Client: What can a binder hold on to when its site offers a short stretch of exposed backbone and a few greasy side chains, all ringed by charges?

Consultant: That is the problem on this bacterial DUF366 domain-containing protein. Backbone needs precisely placed hydrogen-bond partners, nonpolar groups need a matching shape, and charged groups are costly to pull out of water. Everything I describe, from structures to changes in binding, is a prediction and not a measurement.

Client: The target sequence is: MRTLVSLEPRLDYVGIQLRPHFIRERFGLKGDAAVVFRGACRVEGTALVDLEDREAGAFIASNDMLHLMLERFEPDLPRMVMLQRLLADLVASRVRASVPEKAAVVRRDGDDVFVGDGKLTVSIATVSPVSGLIHLGVNVDDRDTPVTTAALDPLGIPVASFAQGLVDDLVHELDGIADAVSKVRPAHGGGDAG

The starting binder, a nanobody, is: EVQLVESGGGLVQPGGSLRLSCAASGFTISNALMAWFRQAPGKEREGVSGILVKSGATYYADSVKGRFTISSDNAKNTVYLQMNSLRPEDTAVYYCARAKGHIIRLKSTDGIAYWGKGTLVTVSS

Predicted structure:
């Protein structure tokens, strides 16, 4: 998987970026790729992918987030949902390592990461005709924002090193998965080697 | 302690206008996701409009879009709702709200941290 961390210039996430070939067209990364950029978040109306949020008339907004976008050219929604949760766990693990005094209150619940009662992340997994897609947003600055959020700046976590570390952890996990797939044989294949 | 105090409600004829104000204390609205909700008699409380104050990004229920305008004034720590072309179905108690997180839902009060006491708007001939 090709990766890029591109925190400047800022790029706002409005939901329309969650589409096939966005990473290639905007960042020049061909094939399976992940990119991290930084900017505001504003998602509403037809840009909402989650059906419960659409039904509830949700408006998602934040002033400052890291945005991880991932595209994999195999449209397999169950796999993308599993990868979304793995990615959320990678976020949680990196937060625990970065702020050990808060490790006991860092938790993943489904596709969400919390520090205490504060929600650190938003994310969605979906598919296009040609690819699986993930957006994961991580709050950077919430000092004057909602009382029930968590964010990297108040936790004292350097944003650039967090972004690069998250991408490196993701690549390491994906490489390990590819290796594991390539070295197993079918269970109980009647003694056949293959 | 966080307080949200609404004002500007009253009786108005159909087609009229009102401007609601929400004075906030105990926090600075500058980075907050702020909203107006309303509750008509016998109905559940519903979202009307929201604003992410710092960026000025706004959101409206379809029933009020084009007629209502949400705005803010950081110097006064105040959020406004300008209501034009008022209809009898706009009759409700209007509540100022501050979101817990990054999401306002029009059809749910989930995700709201603080509520004002409300101001009554009556649209009647």
């Amino acid at each position: 998987m090709r990766t890029l961390v591109s925190l400047e210039p800022r790029l706002d996430y409005v939901g329309i970026q969650l589409r096939p070939h966005f990473i290639r067209e905007r960042f020049g990364l061909k094939g399976d790729a992940a990119v991290v950029f930084r900017g505001a978040c504003r998602v509403e109306g037809t840009a909402l992918v989650d059906l419960e949020d659409r039904e509830a008339g949700a408006f998602i907004a934040s002033n400052d987030m890291l945005h991880l976008m991932l595209e994999r050219f195999e449209p397999d929604l169950p796999r993308m949902v599993m990868l979304q949760r793995l990615l959320a766990d990678l976020v949680a693990s990196r937060v625990r390592a970065s702020v050990p005094e808060k490790a006991a209150v860092v938790r993943r619940d489904g596709d969400d990461v919390f520090v205490g009662d504060g929600k650190l992340t938003v994310s969605i997994a979906t598919v296009s005709p040609v690819s699986g897609l993930i957006h994961l947003g991580v709050n950077v600055d919430d000092r004057d924002t909602p009382v029930t959020t968590a964010a990297l700046d108040p936790l004292g976590i350097p944003v650039a090193s967090f972004a690069q570390g998250l991408v490196d952890d993701l690549v390491h996990e994906l490489d390990g998965i590819a290796d594991a797939v390539s070295k197993v044989r079918p269970a109980h294949g009647g003694g056949d080697a293959g | 302690e966080v307080q949200l105090v609404e004002s500007g409600g009253g009786l108005v004829q159909p087609g009229g206008s009102l401007r609601l104000s929400c004075a906030a204390s105990g926090f600075t609205i500058s980075n907050a996701l702020m909203a107006w909700f309303r509750q008509a008699p016998g109905k559940e409380r519903e979202g009307v409009s929201g604003i992410l104050v710092k960026s000025g990004a706004t959101y409206y229920a379809d029933s009020v879009k084009g007629r209502f305008t949400i705005s803010s004034d950081n110097a006064k720590n105040t959020v406004y709702l300008q209501m034009n072309s008022l209809r009898p179905e706009d009759t409700a108690v209007y509540y100022c709200a501050r979101a817990k997180g990054h999401i306002i839902r029009l059809k749910s009060t989930d995700g709201i941290a603080y509520w004002g006491k409300g101001t009554l708007v009556t649209v009647s001939s």

How do they meet?

Consultant: I number each chain sequentially, with no antibody scheme. The binder's CDR3 runs alongside the target: H102, I104, L106 and K107 form backbone hydrogen bonds with target A61, F59, G57 and A56, and binder R105 makes a salt bridge with target D53. CDR1 and CDR2 cover the neighboring surface, from target F59 to N63 and out to R42 and E44.

Client: The first round makes L33I+L52H+A99S in the binder. What happens?

Consultant: Predicted binding is far weaker than for the starting design. Binder L33 in CDR1 originally rests on target F59, L52 in CDR2 covers target A61, S62 and N63, and A99 in CDR3 grazes target P146. The variant has no reliable docked position. Reshaping one leucine and making the other polar may spoil the fit, but this round cannot separate the substitutions.

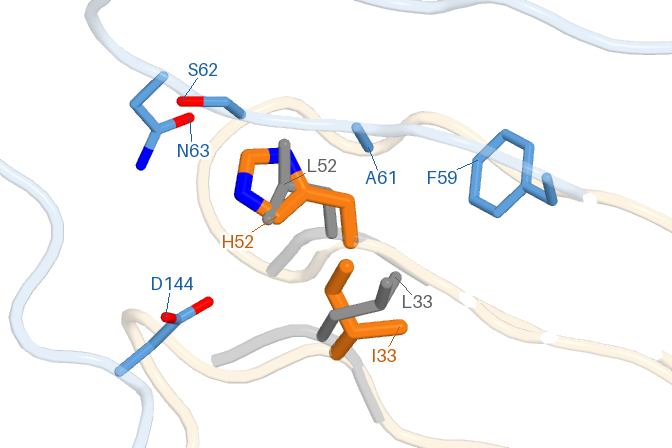
L52H and L33I near target F59, A61, S62 and N63, with old side chains in gray, new ones in orange and target residues in blue. Only one of the repeated predictions is pictured each time, with dashes for its possible hydrogen bonds; the text goes by what most predictions agree on, which may be fewer bonds.

Client: What about A99Q alone?

Consultant: Predicted affinity is much lower, and again the binder cannot be placed with confidence. Since the alanine only skims target P146, lost contact explains little. Perhaps the base of CDR3 needs a small residue to hold its shape.

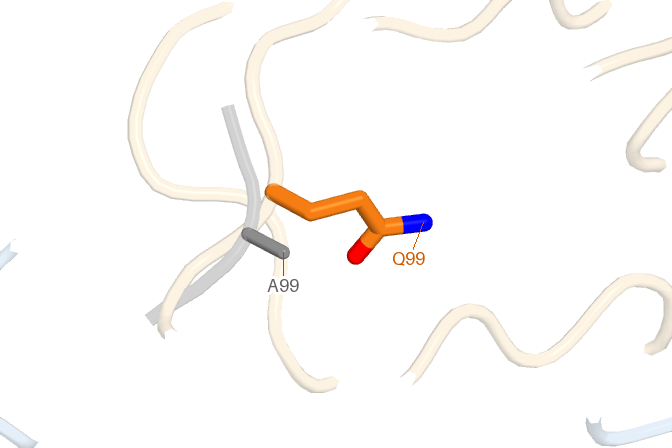
A99Q, with no target residue close enough to be drawn.

Client: And Y114M, at the other end of CDR3?

Consultant: Predicted binding is essentially unchanged. The tyrosine leans on target V147, whereas methionine finds no lasting partner, so that contact seems to contribute little. The starting design remains the best design so far.

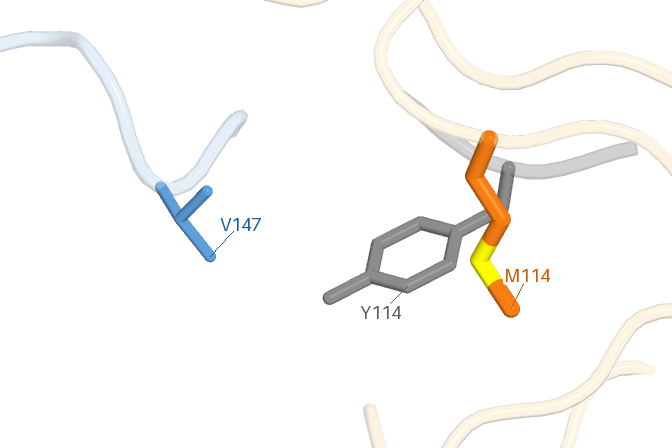
Y114M beside target V147.

Client: How does Y59G in CDR2 fare?

Consultant: It gives weaker predicted binding. Binder Y59 lies across target E44, G57 and F59 and hydrogen-bonds to the G57 backbone. Glycine keeps only faint contact with E44 and F59, and binder R105 also loses touch with target A58. The ring and its hydroxyl probably suit this mixed polar and nonpolar patch, so tyrosine stays.

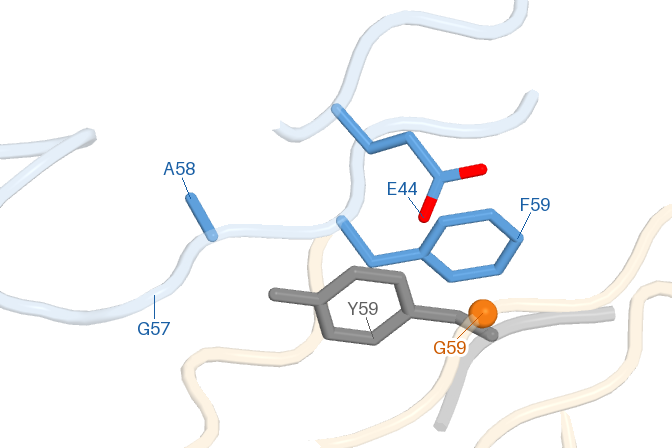
Y59G with target E44, G57, A58 and F59.

Client: Does L33F change anything?

Consultant: Predicted affinity falls a long way. Leucine sits against target F59, but with phenylalanine no dependable binding arrangement emerges. Two aromatic rings can pair well if they have room, and I infer that this space does not accommodate the larger, stiffer side chain.

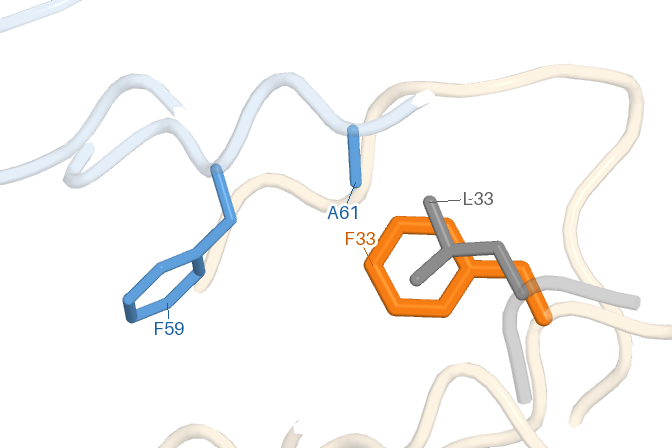
L33F near target F59 and A61.

Client: What does A57W in CDR2 do?

Consultant: Predicted binding is stronger. Alanine reaches only target R42, while tryptophan spreads over A40, C41 and R42. A broad indole ring can shelter nonpolar surface and lie against an arginine, which plausibly explains the gain. With A57W, this becomes the best design so far.

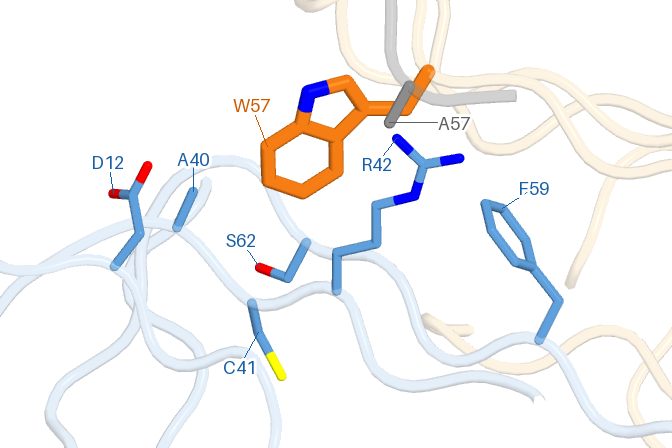
A57W with target A40, C41, R42 and nearby residues.

Client: On that background, what about I103W in CDR3?

Consultant: Predicted affinity is far lower. Both isoleucine and tryptophan touch target I60, so the contacts alone don't explain it. The position lies between binder residues that hydrogen-bond to the target's backbone, and a bulky, rigid ring may strain that pairing. Isoleucine is retained.

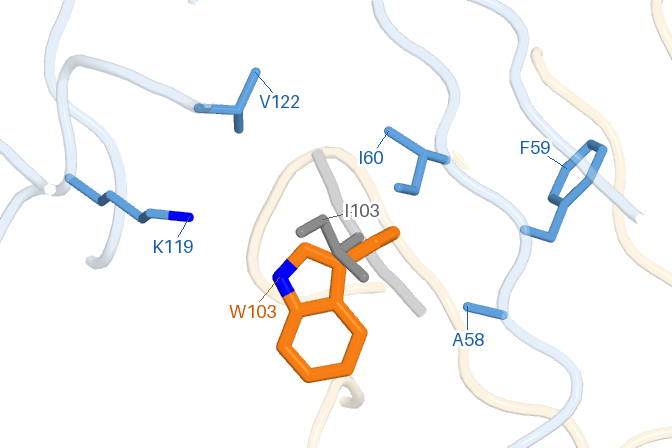
I103W near target I60, K119 and V122.

Client: And A113Y, further along CDR3?

Consultant: That weakens predicted binding. The alanine has no persistent target contact, and tyrosine gains one with target T148. Why the design suffers isn't evident from this, but an added contact is not automatically a benefit. The substitution is dropped.

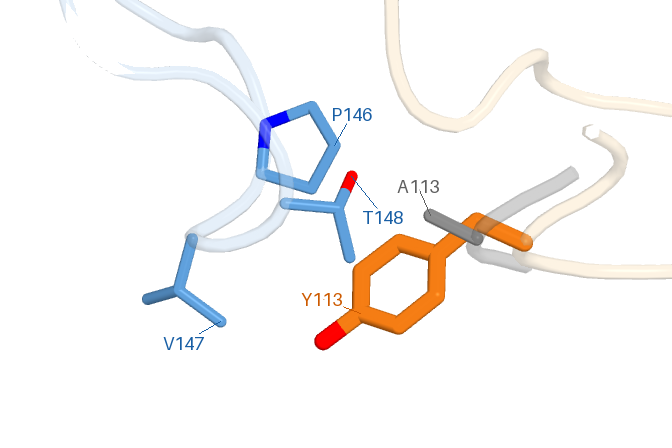
A113Y beside target P146, V147 and T148.

Client: What comes of S30R+I103M+L106F?

Consultant: Predicted affinity is higher, making this the best design so far. In CDR3, M103 keeps isoleucine's contact with target I60 and also reaches D53 and A58. F106 preserves the backbone bonds to target A56 and G57 and now lies against F59. In CDR1, R30 loses serine's light touch on target D144 and finds no regular partner.

Elsewhere, binder I104 gains contact with target F59. Binder Y59 moves off target G57, meets A61 and hydrogen-bonds to R42, while binder T58 loses its backbone bond to R42. Fuller nonpolar coverage around target F59 and I60 is a plausible cause, but no single substitution can claim the credit. All three carry forward.

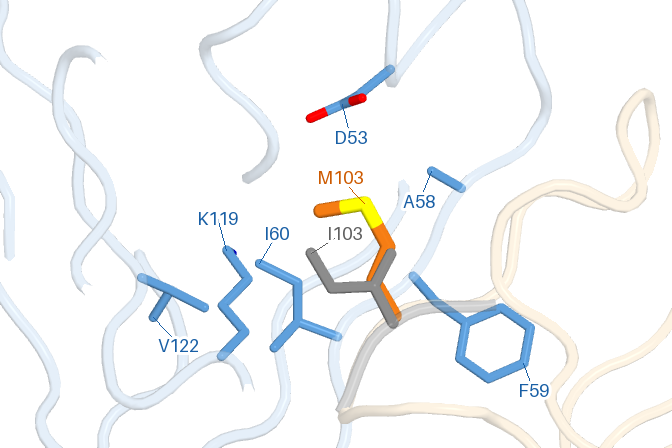
I103M with target D53, A58, I60 and neighboring residues.

Client: What is the effect of H102P, in the stretch that pairs with the target?

Consultant: Predicted binding strengthens. By this stage the histidine touches target S62 and hydrogen-bonds to N139. Proline trades these for nonpolar contacts with target M65 and V122. It keeps the backbone bond with target A61, presumably through its carbonyl, since proline has no amide hydrogen.

Binder K100 loses its backbone bond to target T148, and binder R105 ends up near the similarly charged target K119. The snug ring, and perhaps a stiffer loop, apparently outweigh those costs. H102P joins the best design so far.

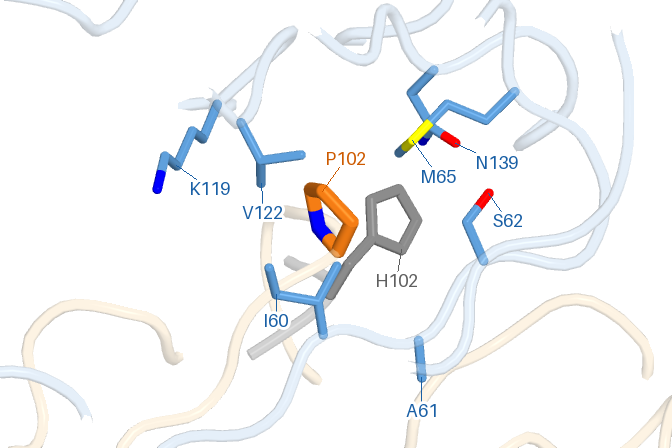
H102P among target A61, S62, M65, V122 and N139.

Client: How does L33I do on its own?

Consultant: Predicted affinity is lower. Leucine now touches target F59 and A61, and so does isoleucine, so the partners give no explanation. Isoleucine branches closer to the backbone, which suggests that exact shape matters here as well as greasiness. Leucine stays.

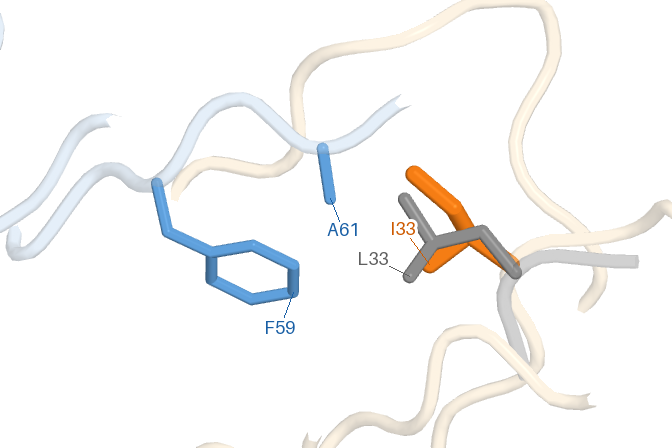
L33I against target F59 and A61.

Client: And R105L in CDR3?

Consultant: The result is weaker predicted binding. Leucine keeps the contacts with target A56 and A58 and removes the positive charge near target K119, and binder F106 gains contact with target G57. However, the salt bridge to target D53 is gone. That attraction seems worth more than relieving the repulsion, so arginine remains.

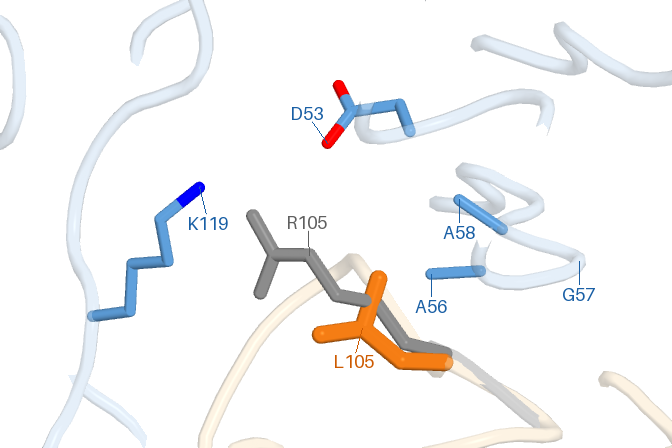
R105L with target D53, A56, A58 and K119.

Client: What about R30K+L33K+M103D?

Consultant: Predicted binding is much weaker. Binder K30 has no stable partner, where arginine brushes target D144. K33 hydrogen-bonds to the backbone of target A61 but gives up leucine's nonpolar contacts with F59 and A61. D103 still touches target I60 and forms a salt bridge with K119, but loses methionine's contact with D53. Binder W57 and R98 gain contacts with target C41 and D144, respectively.

The new polar bonds may not repay the cost of stripping water from charges at largely nonpolar positions, though the blame can't be assigned to one substitution. None is kept.

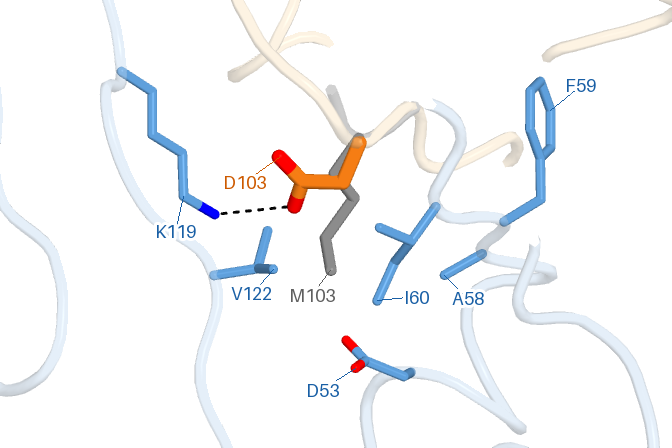
M103D near target D53, I60 and K119.

Client: Does T28K in CDR1 make a difference?

Consultant: Predicted affinity is about the same. Threonine rests against target D144, whereas lysine only glances off D144 and P146. No salt bridge forms, perhaps because the flexible lysine stays in water. The best design so far is unchanged.

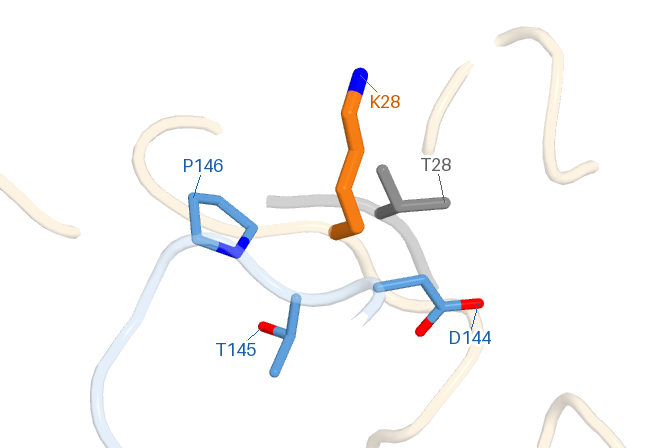
T28K near target D144, T145 and P146.

Client: And N31R, in the same loop?

Consultant: Predicted binding holds about level. Asparagine lightly touches target N63, D142 and D144. Arginine gains a backbone hydrogen bond to N63 and a salt bridge with target D141. Binder Y114 also hydrogen-bonds to target T148, and binder R105 is no longer close to target K119. These look favorable, but exposed polar bonds may do little more than replace bonds to water. The substitution is not adopted.

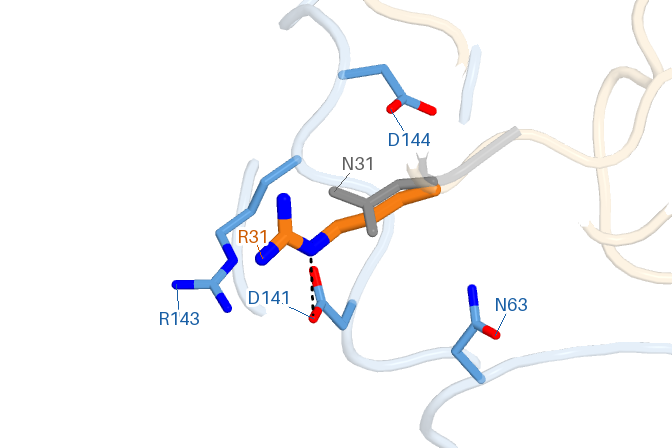
N31R with target N63, D141 and D144.

Client: Which design comes out best overall?

Consultant: The one carrying S30R+A57W+H102P+I103M+L106F, whose predicted binding is far stronger than at the start and whose modelled interface is confident. Its sequence is: EVQLVESGGGLVQPGGSLRLSCAASGFTIRNALMAWFRQAPGKEREGVSGILVKSGWTYYADSVKGRFTISSDNAKNTVYLQMNSLRPEDTAVYYCARAKGPMIRFKSTDGIAYWGKGTLVTVSS

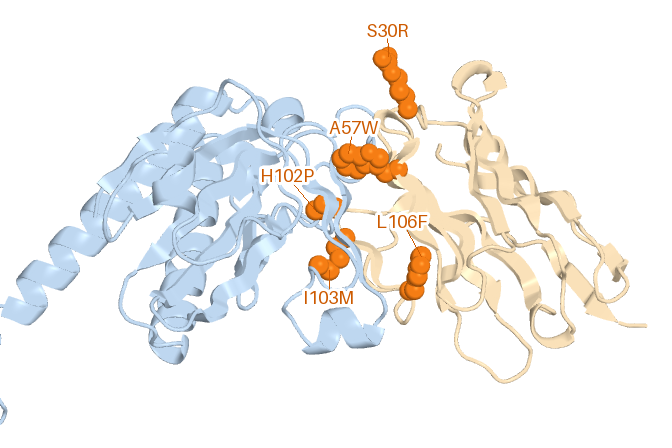
The whole final complex, with the target in pale blue, the binder in pale orange and side chains that differ from the start as orange spheres.

Client: So what does this target want from a binder?

Consultant: The predictions favor a CDR3 that pairs its backbone with target A56, G57, F59 and A61, supported by well-fitted nonpolar side chains. On the binder, that means proline at 102 against target M65 and V122, a slim hydrophobic residue at 103 against I60, and arginine at 105 for D53. Methionine at 103 and phenylalanine at 106 belong to the best design, though neither is tested alone.

Around that core, they favor binder leucine at 33 and tyrosine at 59 over target F59 and A61, and tryptophan at 57 over target A40 and R42. Binder L52 and A99 are safest left alone.

They argue against reshaping binder position 33, stripping the side chain from 59, putting bulky residues at 99, 103 or 113, and probably against burying charge at 33 or 103. Extra positive charge at binder 28 or 31, facing the target's acidic loop, brings no predicted gain.